Mutations in a minibinder against a Chloroflexota metallo-beta-lactamase domain-containing protein

The starting design is a helical, 90-residue minibinder that sits against surface loops of its target, a metallo-beta-lactamase domain-containing protein from Chloroflexota. All structures and binding effects described here are computed predictions, not experimental findings.

Target sequence: MSERADARPLVATVVVGFLEENCYLYACPQTREAVIIDPGDEPERILKRIEELALIPRYIINTHGHFDHICAIDAVSAVYPVPLAIHPADLPYYTDASAARAAGREPPLVRRKPDILLQDGQVITFGTLSLEVRHTPGHTPGGVCLVSRPYCVFSGDTLFQRGIGRTDLPGGNYEQLVRSIREKLYTLEDDLAVFPGHGAPTTIGEEKYENPFVSLA

Starting design: MSEEELDRKFTRVEGEFFKENLGKIKSVEEFVEAFKEVLREEFDEEEFEEFKEILEEFREKYGDFPLEVIGPNQPLYLINGILRRRRARR

Here is the predicted structure of the unmutated complex.
């Protein structure tokens, strides 16, 4: 059960980069403490939004290591030197020369060392909120979803509205991703909002029955 | 059909199209033309014209890029992003 209607967390989306990646600012309404999820590009727009909302960043968290989710990390870190978290299986993406070339950038894409190596079941807290890490490999080996009961899940590129992450790049695995979705996401409450790495928000309940790639129907 | 119901139908049709055509379509141009044919079948003329404009905006922004750079199901969320922005302007 949520606390009160006016205690709902703040979710702000900054759509960045050529692939229109969703950078999320997820904040406790009482303390203004926030996490920055997947600062993918255009750091000046992300930084401006943090200031406009008077947020107090506590973490930078990556759902996975693809270039369109990580390219603003160093610039954002220069202003907000808070802990950086990623699942260790995706750490190689930070220094991958081929990913940098695909992004039109020089390696490494992320020069700072992460402070937190995420694990399945780990809980990160800030203000009155928490994020439970669920390891959901398949789009990448280190993909995670961040569950904040009773409000939402940040699914990265695991689950989209009516879609799932691509699995044809190195490290991708379709059968693994389907298992991750069924076991780690479709076991969640139907009413949880899903904030994906790209595109429109959805809900767990909608995707369980309407997703053409993975459904319980 | 309300606008919200229409948009939900659009995203369902889009998702089914991508699932059926995953790996078979190699360019943004091929994708847009094939998906337009599906939209003509699923929507009446007035509804189709609206969604056609969304596909043309997608083509304009991404048409010069190989589909493998964008990804075989990446058009889905890029197109849905355009839809959302157009609804917000309304």
């Amino acid at each position: 059960m949520s606390e009160r209607a006016d205690a709902r967390p703040l979710v702000a989306t900054v759509v960045v980069g050529f692939l229109e990646e969703n950078c999320y600012l997820y904040a406790c309404p009482q303390t203004r403490e926030a996490v920055i999820i997947d600062p993918g590009d255009e750091p000046e727009r992300i930084l401006k939004r943090i200031e406009e909302l008077a947020l107090i960043p506590r973490y930078i968290i990556n759902t996975h290591g693809h270039f369109d989710h990580i390219c603003a990390i160093d610039a954002v870190s220069a202003v907000y030197p808070v802990p950086l978290a990623i699942h260790p299986a995706d750490l190689p993406y930070y220094t991958d020369a081929s990913a940098a070339r695909a992004a039109g950038r020089e390696p490494p894409l992320v020069r700072r060392k992460p402070d937190i190596l995420l694990q399945d079941g780990q809980v990160i807290t800030f203000g009155t909120l928490s994020l439970e890490v669920r390891h959901t490999p398949g789009h990448t080996p280190g993909g995670v979803c961040l569950v904040s009961r009773p409000y939402c899940v940040f699914s990265g590129d695991t689950l989209f509205q009516r879609g799932i992450g691509r699995t044809d790049l190195p490290g991708g695995n379709y059968e693994q991703l389907v298992r991750s979705i069924r076991e780690k996401l479709y076991t969640l409450e139907d009413d949880l909002a899903v904030f994906p790495g790209h595109g429109a928000p959805t809900t767990i309940g909608e995707e369980k029955y309407e997703n053409p790639f993975v459904s319980l129907a | 059909m309300s606008e919200e119901e229409l948009d939900r139908k659009f995203t369902r049709v889009e998702g089914e199209f991508f699932k059926e055509n995953l790996g078979k379509i190699k360019s943004v141009e091929e994708f847009v033309e094939a998906f337009k044919e599906v939209l003509r079948e699923e929507f009446d003329e007035e509804e189709f014209e609206e969604f056609k404009e969304i596909l043309e905006e997608f083509r304009e922004k991404y048409g010069d890029f190989p589909l493998e750079v964008i990804g075989p199901n990446q058009p889905l969320y890029l197109i849905n992003g355009i839809l959302r922005r157009r609804r917000a302007r309304r």

Along binder helix 4, N73 and R84 hydrogen-bond to the target backbone at I164 and G199, Y77 rests on target F160 and H198, L78 lies against target L19 and E20, and R85 forms a salt bridge with that glutamate. Binder K61, Y62 and F65 gather around target F18 and E20, while the loop carrying E68 and P72 meets target R166. On helix 1, K19 reaches target P212 and F213.

1. G81→N makes predicted binding stronger than in the starting design. The helix 4 glycine has no lasting contact, whereas asparagine donates a hydrogen bond to target E20. That bond probably outweighs the packing lost between binder Y77 and target F160. This mutant becomes the best design so far.

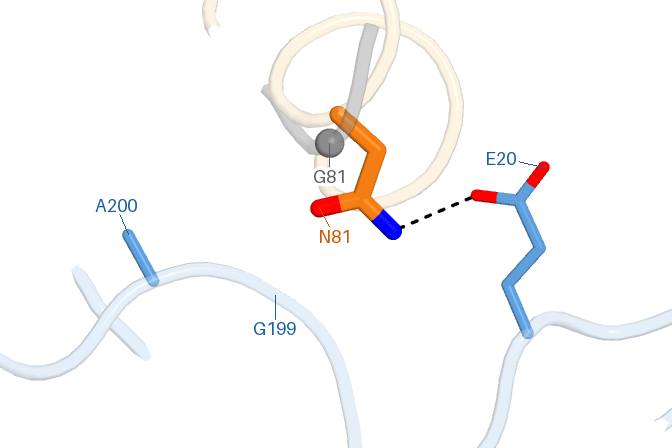
G81→N near target E20, G199 and A200, with the old residue in gray, the new side chain in orange and target residues in blue. Throughout, dashed lines are the polar contacts of just the one model drawn; a bond that most other predictions lack is treated as absent in the text.

2. T11→D + G15→Y + E68→D is predicted to destabilize the complex greatly and is dropped. On helix 1, T11 and G15 skim target R162 and its neighbors, while the E68 backbone bonds to target R166. Tyrosine may crowd the space beside glycine, but the mutant cannot be placed reliably enough to identify a cause.

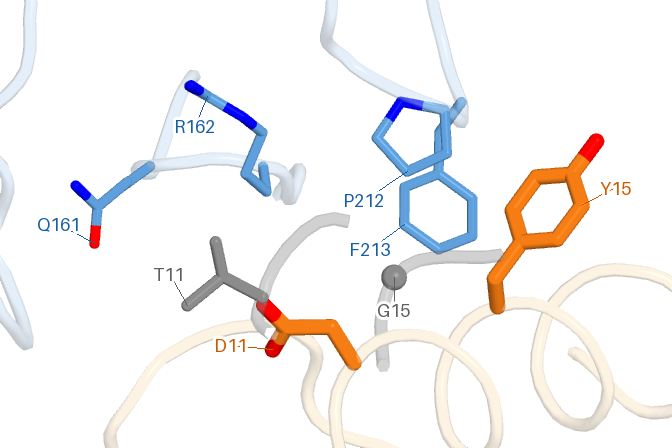
G15→Y and T11→D with target Q161, R162, P212 and F213.

3. With T11→V + P72→Q, the design is much less likely to bind, by the model, and neither mutation is kept. Valine removes a hydroxyl near target Q161 and R162, and glutamine replaces a rigid loop proline that lies on target R166 and D168. The resulting arrangement is too uncertain to show which change matters.

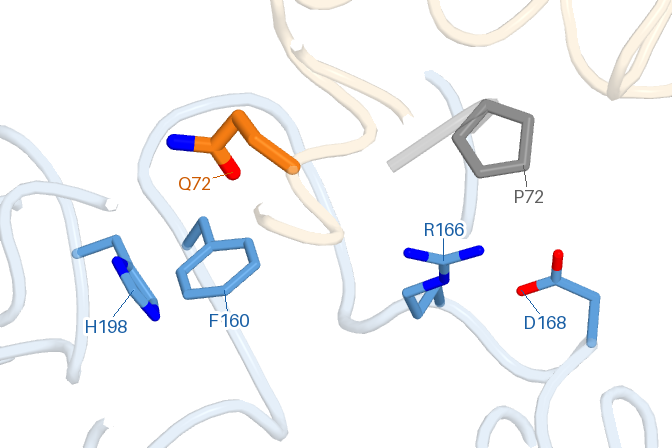
P72→Q overlaid on the earlier pose, with target F160, R166, D168 and H198.

4. L22→M + L67→F gives far weaker predicted binding and is discarded. Neither loop leucine touches the target consistently, and the mutant finds no dependable position, so the contacts leave the loss unexplained.

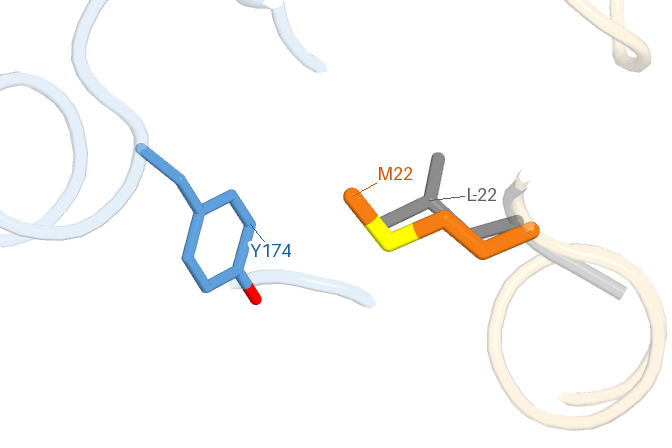
L22→M overlaid on the earlier pose, with target Y174.

5. G71→Y + R85→Y is predicted to destabilize the complex severely and is set aside. One tyrosine adds bulk at a loop glycine that grazes target R166. The other removes the charge that pairs with target E20. Either could hurt, though the new contacts cannot be established.

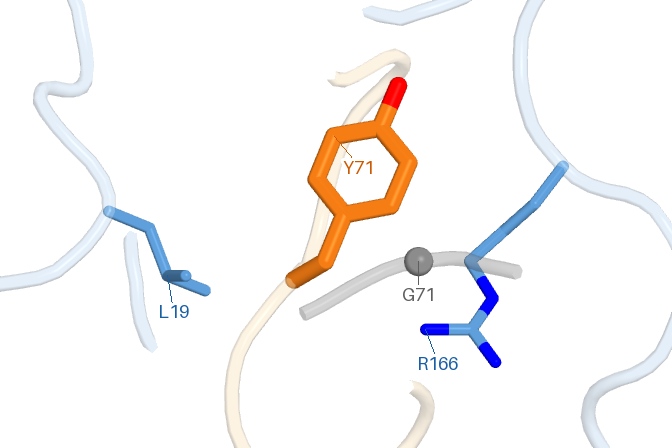
G71→Y overlaid on the earlier pose, with target L19 and R166.

6. After E68→D + R85→M, predicted binding is far weaker, and the pair is dropped. Neutral methionine cannot keep the salt bridge to target E20. The shorter aspartate might shift the loop whose backbone bonds to target R166, but no trustworthy complex emerges to separate these explanations.

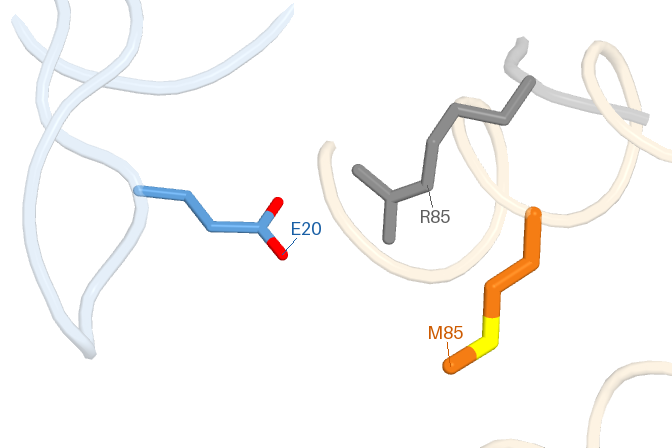
R85→M overlaid on the earlier pose, with target E20.

7. L67→F alone leaves the design much less likely to bind, by the model. L67 has no regular target partner, and the mutant's placement is uncertain, so perhaps the larger ring disturbs the binder's own loop. This mutation could be enough to explain mutant 4. The best design so far still carries only G81→N.

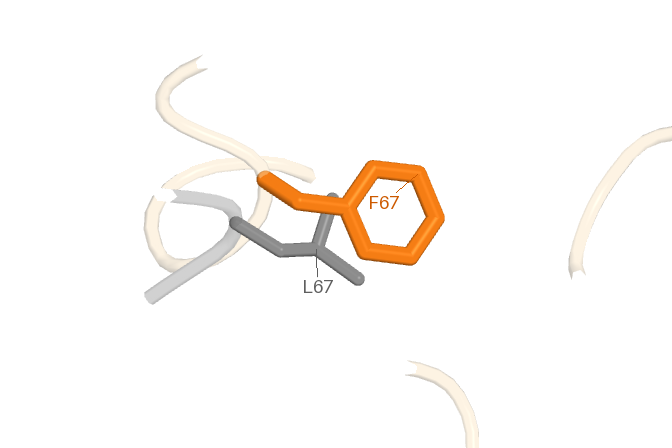
L67→F overlaid on the earlier pose, with no target residue close enough to draw.

8. Y62→W + F65→L + L67→F is predicted to stabilize the complex, and all three are kept. On helix 3, Y62 lies against target F18 and hydrogen-bonds to target E20. Tryptophan instead bonds to the F18 backbone and rests on E20. L65 retains the contact with target F18 and F67 brushes target R166, while binder K61 loses its salt bridge. Since L67→F is harmful alone, its effect seems to depend on its neighbors, possibly because the smaller L65 makes room.

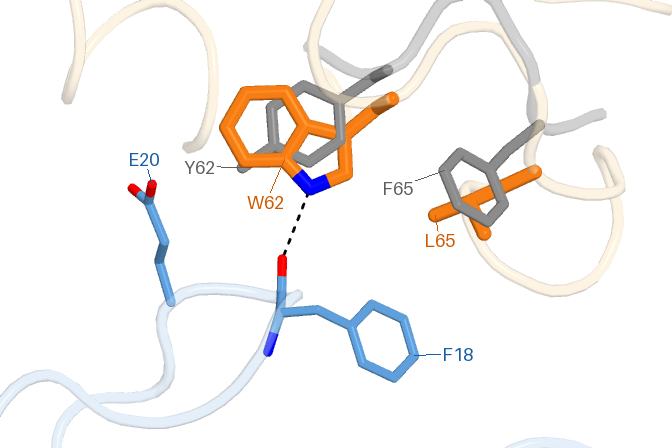
Y62→W and F65→L with target F18 and E20.

9. P72→Q + N80→Q strengthens predicted binding and becomes the best design so far. Q72 trades proline's packing against target D168 for light contact with target R166 and D168. On helix 4, the longer Q80 just reaches target Q161, where binder T11 now also settles. The gain may arise there, although neither mutation is tested alone.

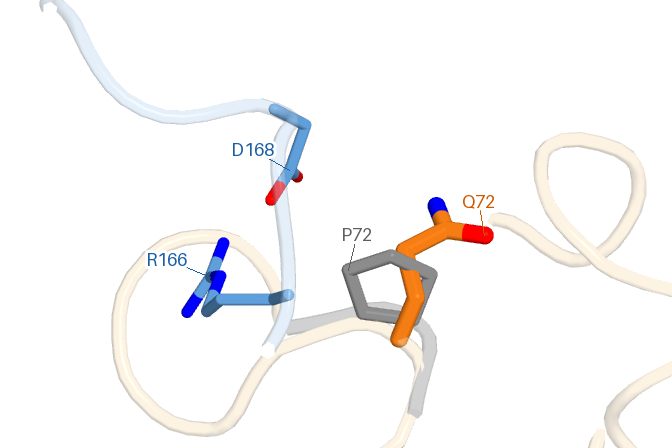
P72→Q with target R166 and D168.

10. W62→Y + V69→E + N73→F weakens predicted binding and is not kept. Y62 still engages target F18 and E20. V69 lies on target F18 and bonds through its backbone to target R166, whereas E69 brings a negative charge close to target D168. F73 spreads over target I164, G165, R166 and F213 but gives up asparagine's bond to the I164 backbone. Repulsion and lost hydrogen bonds plausibly outweigh the added packing.

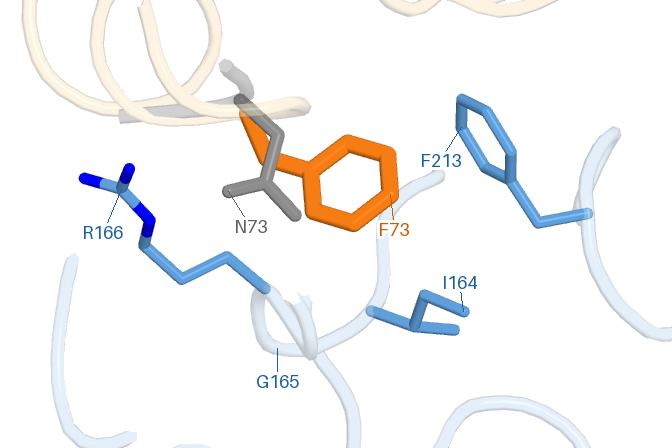
N73→F with target I164, G165, R166 and F213.

11. E50→D + W62→F + E68→G is far less likely to bind, by the model, and is discarded. E50, on helix 3, has no stable target contact. Phenylalanine lacks tryptophan's donor for the target F18 backbone, and glycine may loosen the loop at target R166. These remain guesses because the mutant's orientation is unresolved.

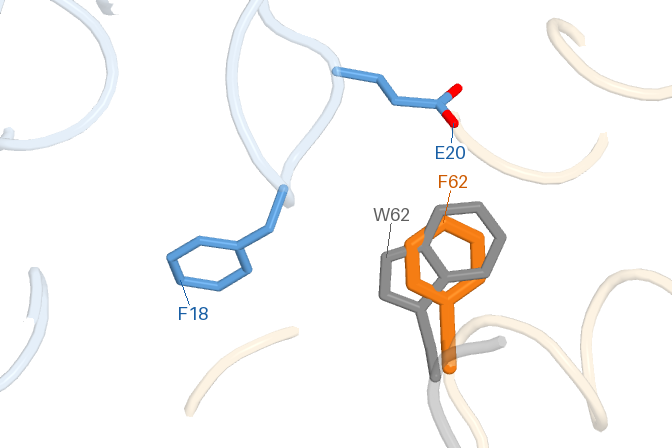
W62→F with target F18 and E20.

12. With T11→L + L22→M, predicted binding is stronger, and both carry forward. Where L22 only grazes target F213, the longer, flexible methionine nestles against target Y174 and F213. L11 touches target Q161 and R162 more lightly than threonine does, and binder Q74 gains packing against target R166. Methionine's fit against the aromatic rings is a plausible cause, but it is not isolated.

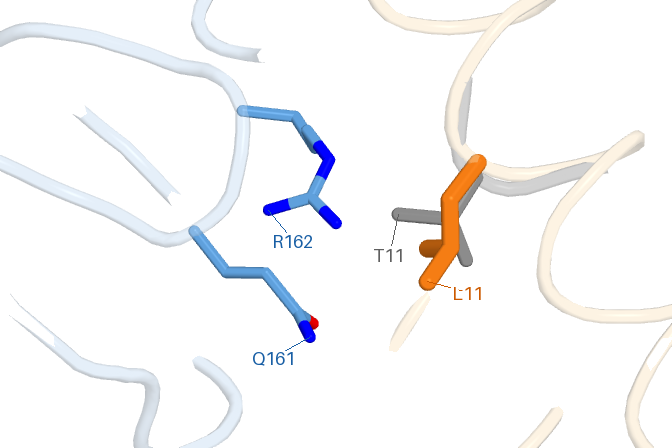
T11→L with target Q161 and R162.

13. W62→F alone is predicted to destabilize the complex, so tryptophan stays. The smaller ring only skims target F18 and E20, with no hydrogen bond to the F18 backbone, and binder Q74 loses its bond to target R166. This suggests that position 62 needs a donor as well as an aromatic surface.

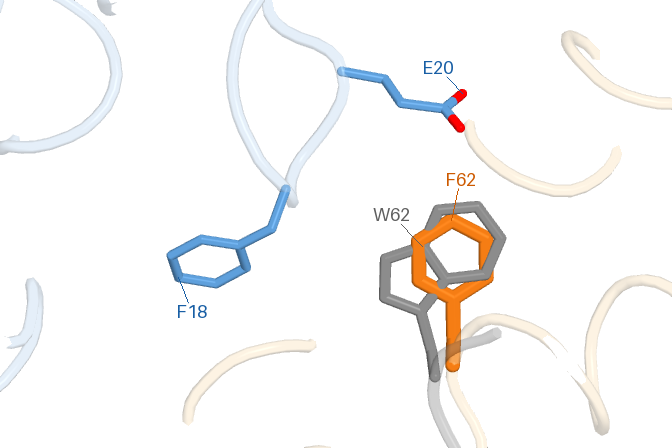
W62→F beside target F18 and E20.

14. G15→F + K19→L + L78→R makes predicted binding far weaker and is dropped. The mutant has no well-defined placement. Phenylalanine may crowd target P212 and F213, leucine cannot make lysine's bond to the target P212 backbone, and arginine puts charge where L78 fits against target L19 and E20.

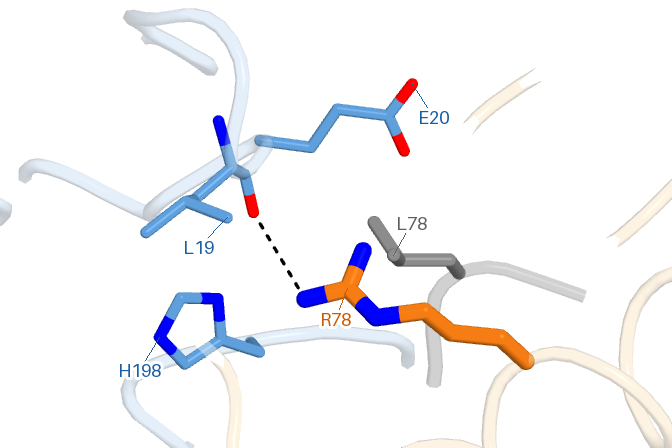
L78→R with target L19, E20 and H198.

15. K19→H leaves predicted binding about the same, and the best design so far keeps lysine. Histidine still rests on target P212 and F213 but lacks the bond to the P212 backbone, suggesting that packing matters more here than that bond.

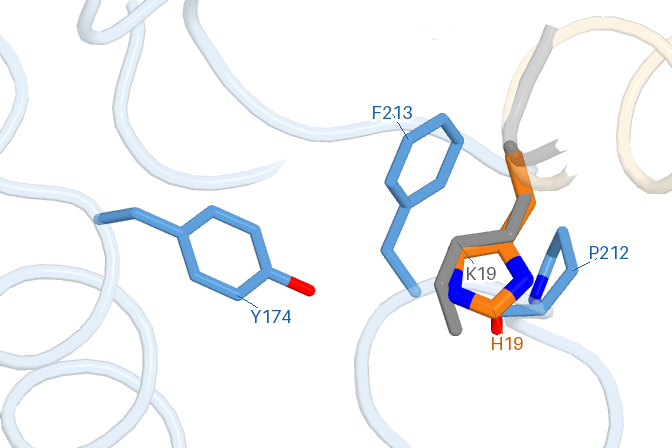
K19→H with target Y174, P212 and F213.

16. N81→R is predicted to destabilize the complex greatly, so asparagine stays. In place of asparagine's hydrogen bond to target E20, arginine forms a salt bridge, bonds to the target's E20 backbone and N22, and presses against target V15 and G199. These richer contacts do not explain the loss, though fitting a long, charged side chain near binder R84 and R85 may be costly.

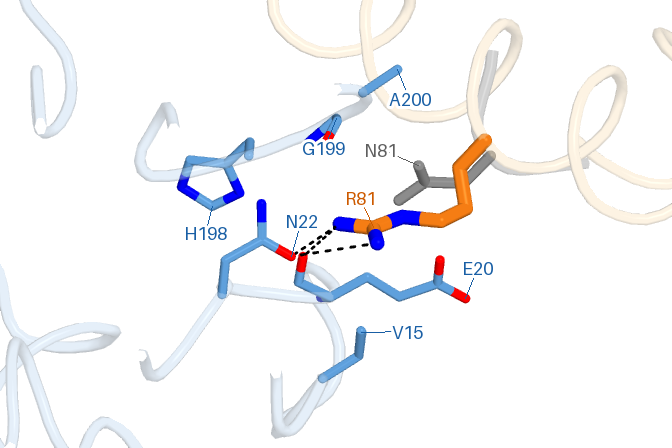
N81→R with target V15, E20, N22, H198, G199 and A200.

17. K19→R + L65→N + L76→G is less likely to bind, by the model, and is not kept. R19 preserves lysine's contacts, and N65 still meets target F18, though with a polar side chain. G76 loses leucine's light touch on target Q161 and R162 and may weaken helix 4. Binder R8 also comes close to the like-charged target R162. Any of these could contribute.

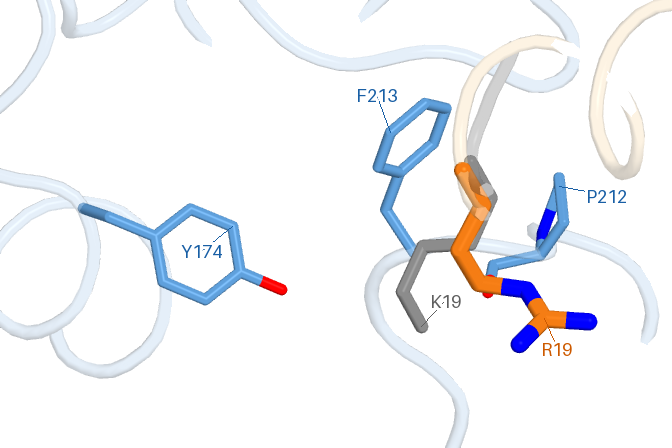
K19→R with target Y174, P212 and F213.

The best design overall is mutant 12, which carries T11→L + L22→M + Y62→W + F65→L + L67→F + P72→Q + N80→Q + G81→N. Its predicted binding is far stronger than the starting design's, and its interface is modelled with confidence.

Final design: MSEEELDRKFLRVEGEFFKENMGKIKSVEEFVEAFKEVLREEFDEEEFEEFKEILEEFREKWGDLPFEVIGQNQPLYLIQNILRRRRARR

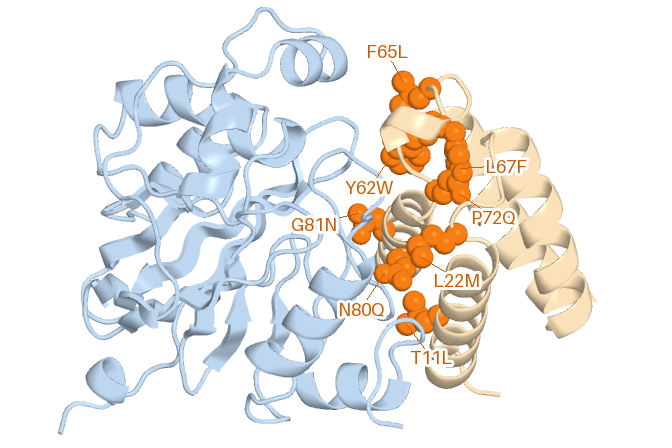
The final complex, with the target in pale blue, the binder in pale orange and side chains that differ from the start as orange spheres.

The predictions favor a binder that surrounds target E20 with a compact donor, N81, and the positive charges of K61 and R85, both salt-bridged in the final complex. Around target F18 and L19, they favor an aromatic donor at position 62 and hydrophobic L65, V69 and L78. Polar N73, Q80 and R84 bond to the target backbone, Q74 and the E68 backbone hold target R166, and aromatic Y77 covers target F160 and H198. Near target F213, lysine or histidine suits position 19, with methionine at 22.

The clearest things to avoid, by the model, are arginine at 81, phenylalanine at 62, and L67→F without the accompanying changes at 62 and 65. Bulky replacements for G15 or G71, an acid at 69, and substitutions at E68 or R85 also look unfavorable, though that evidence comes only from combined mutations.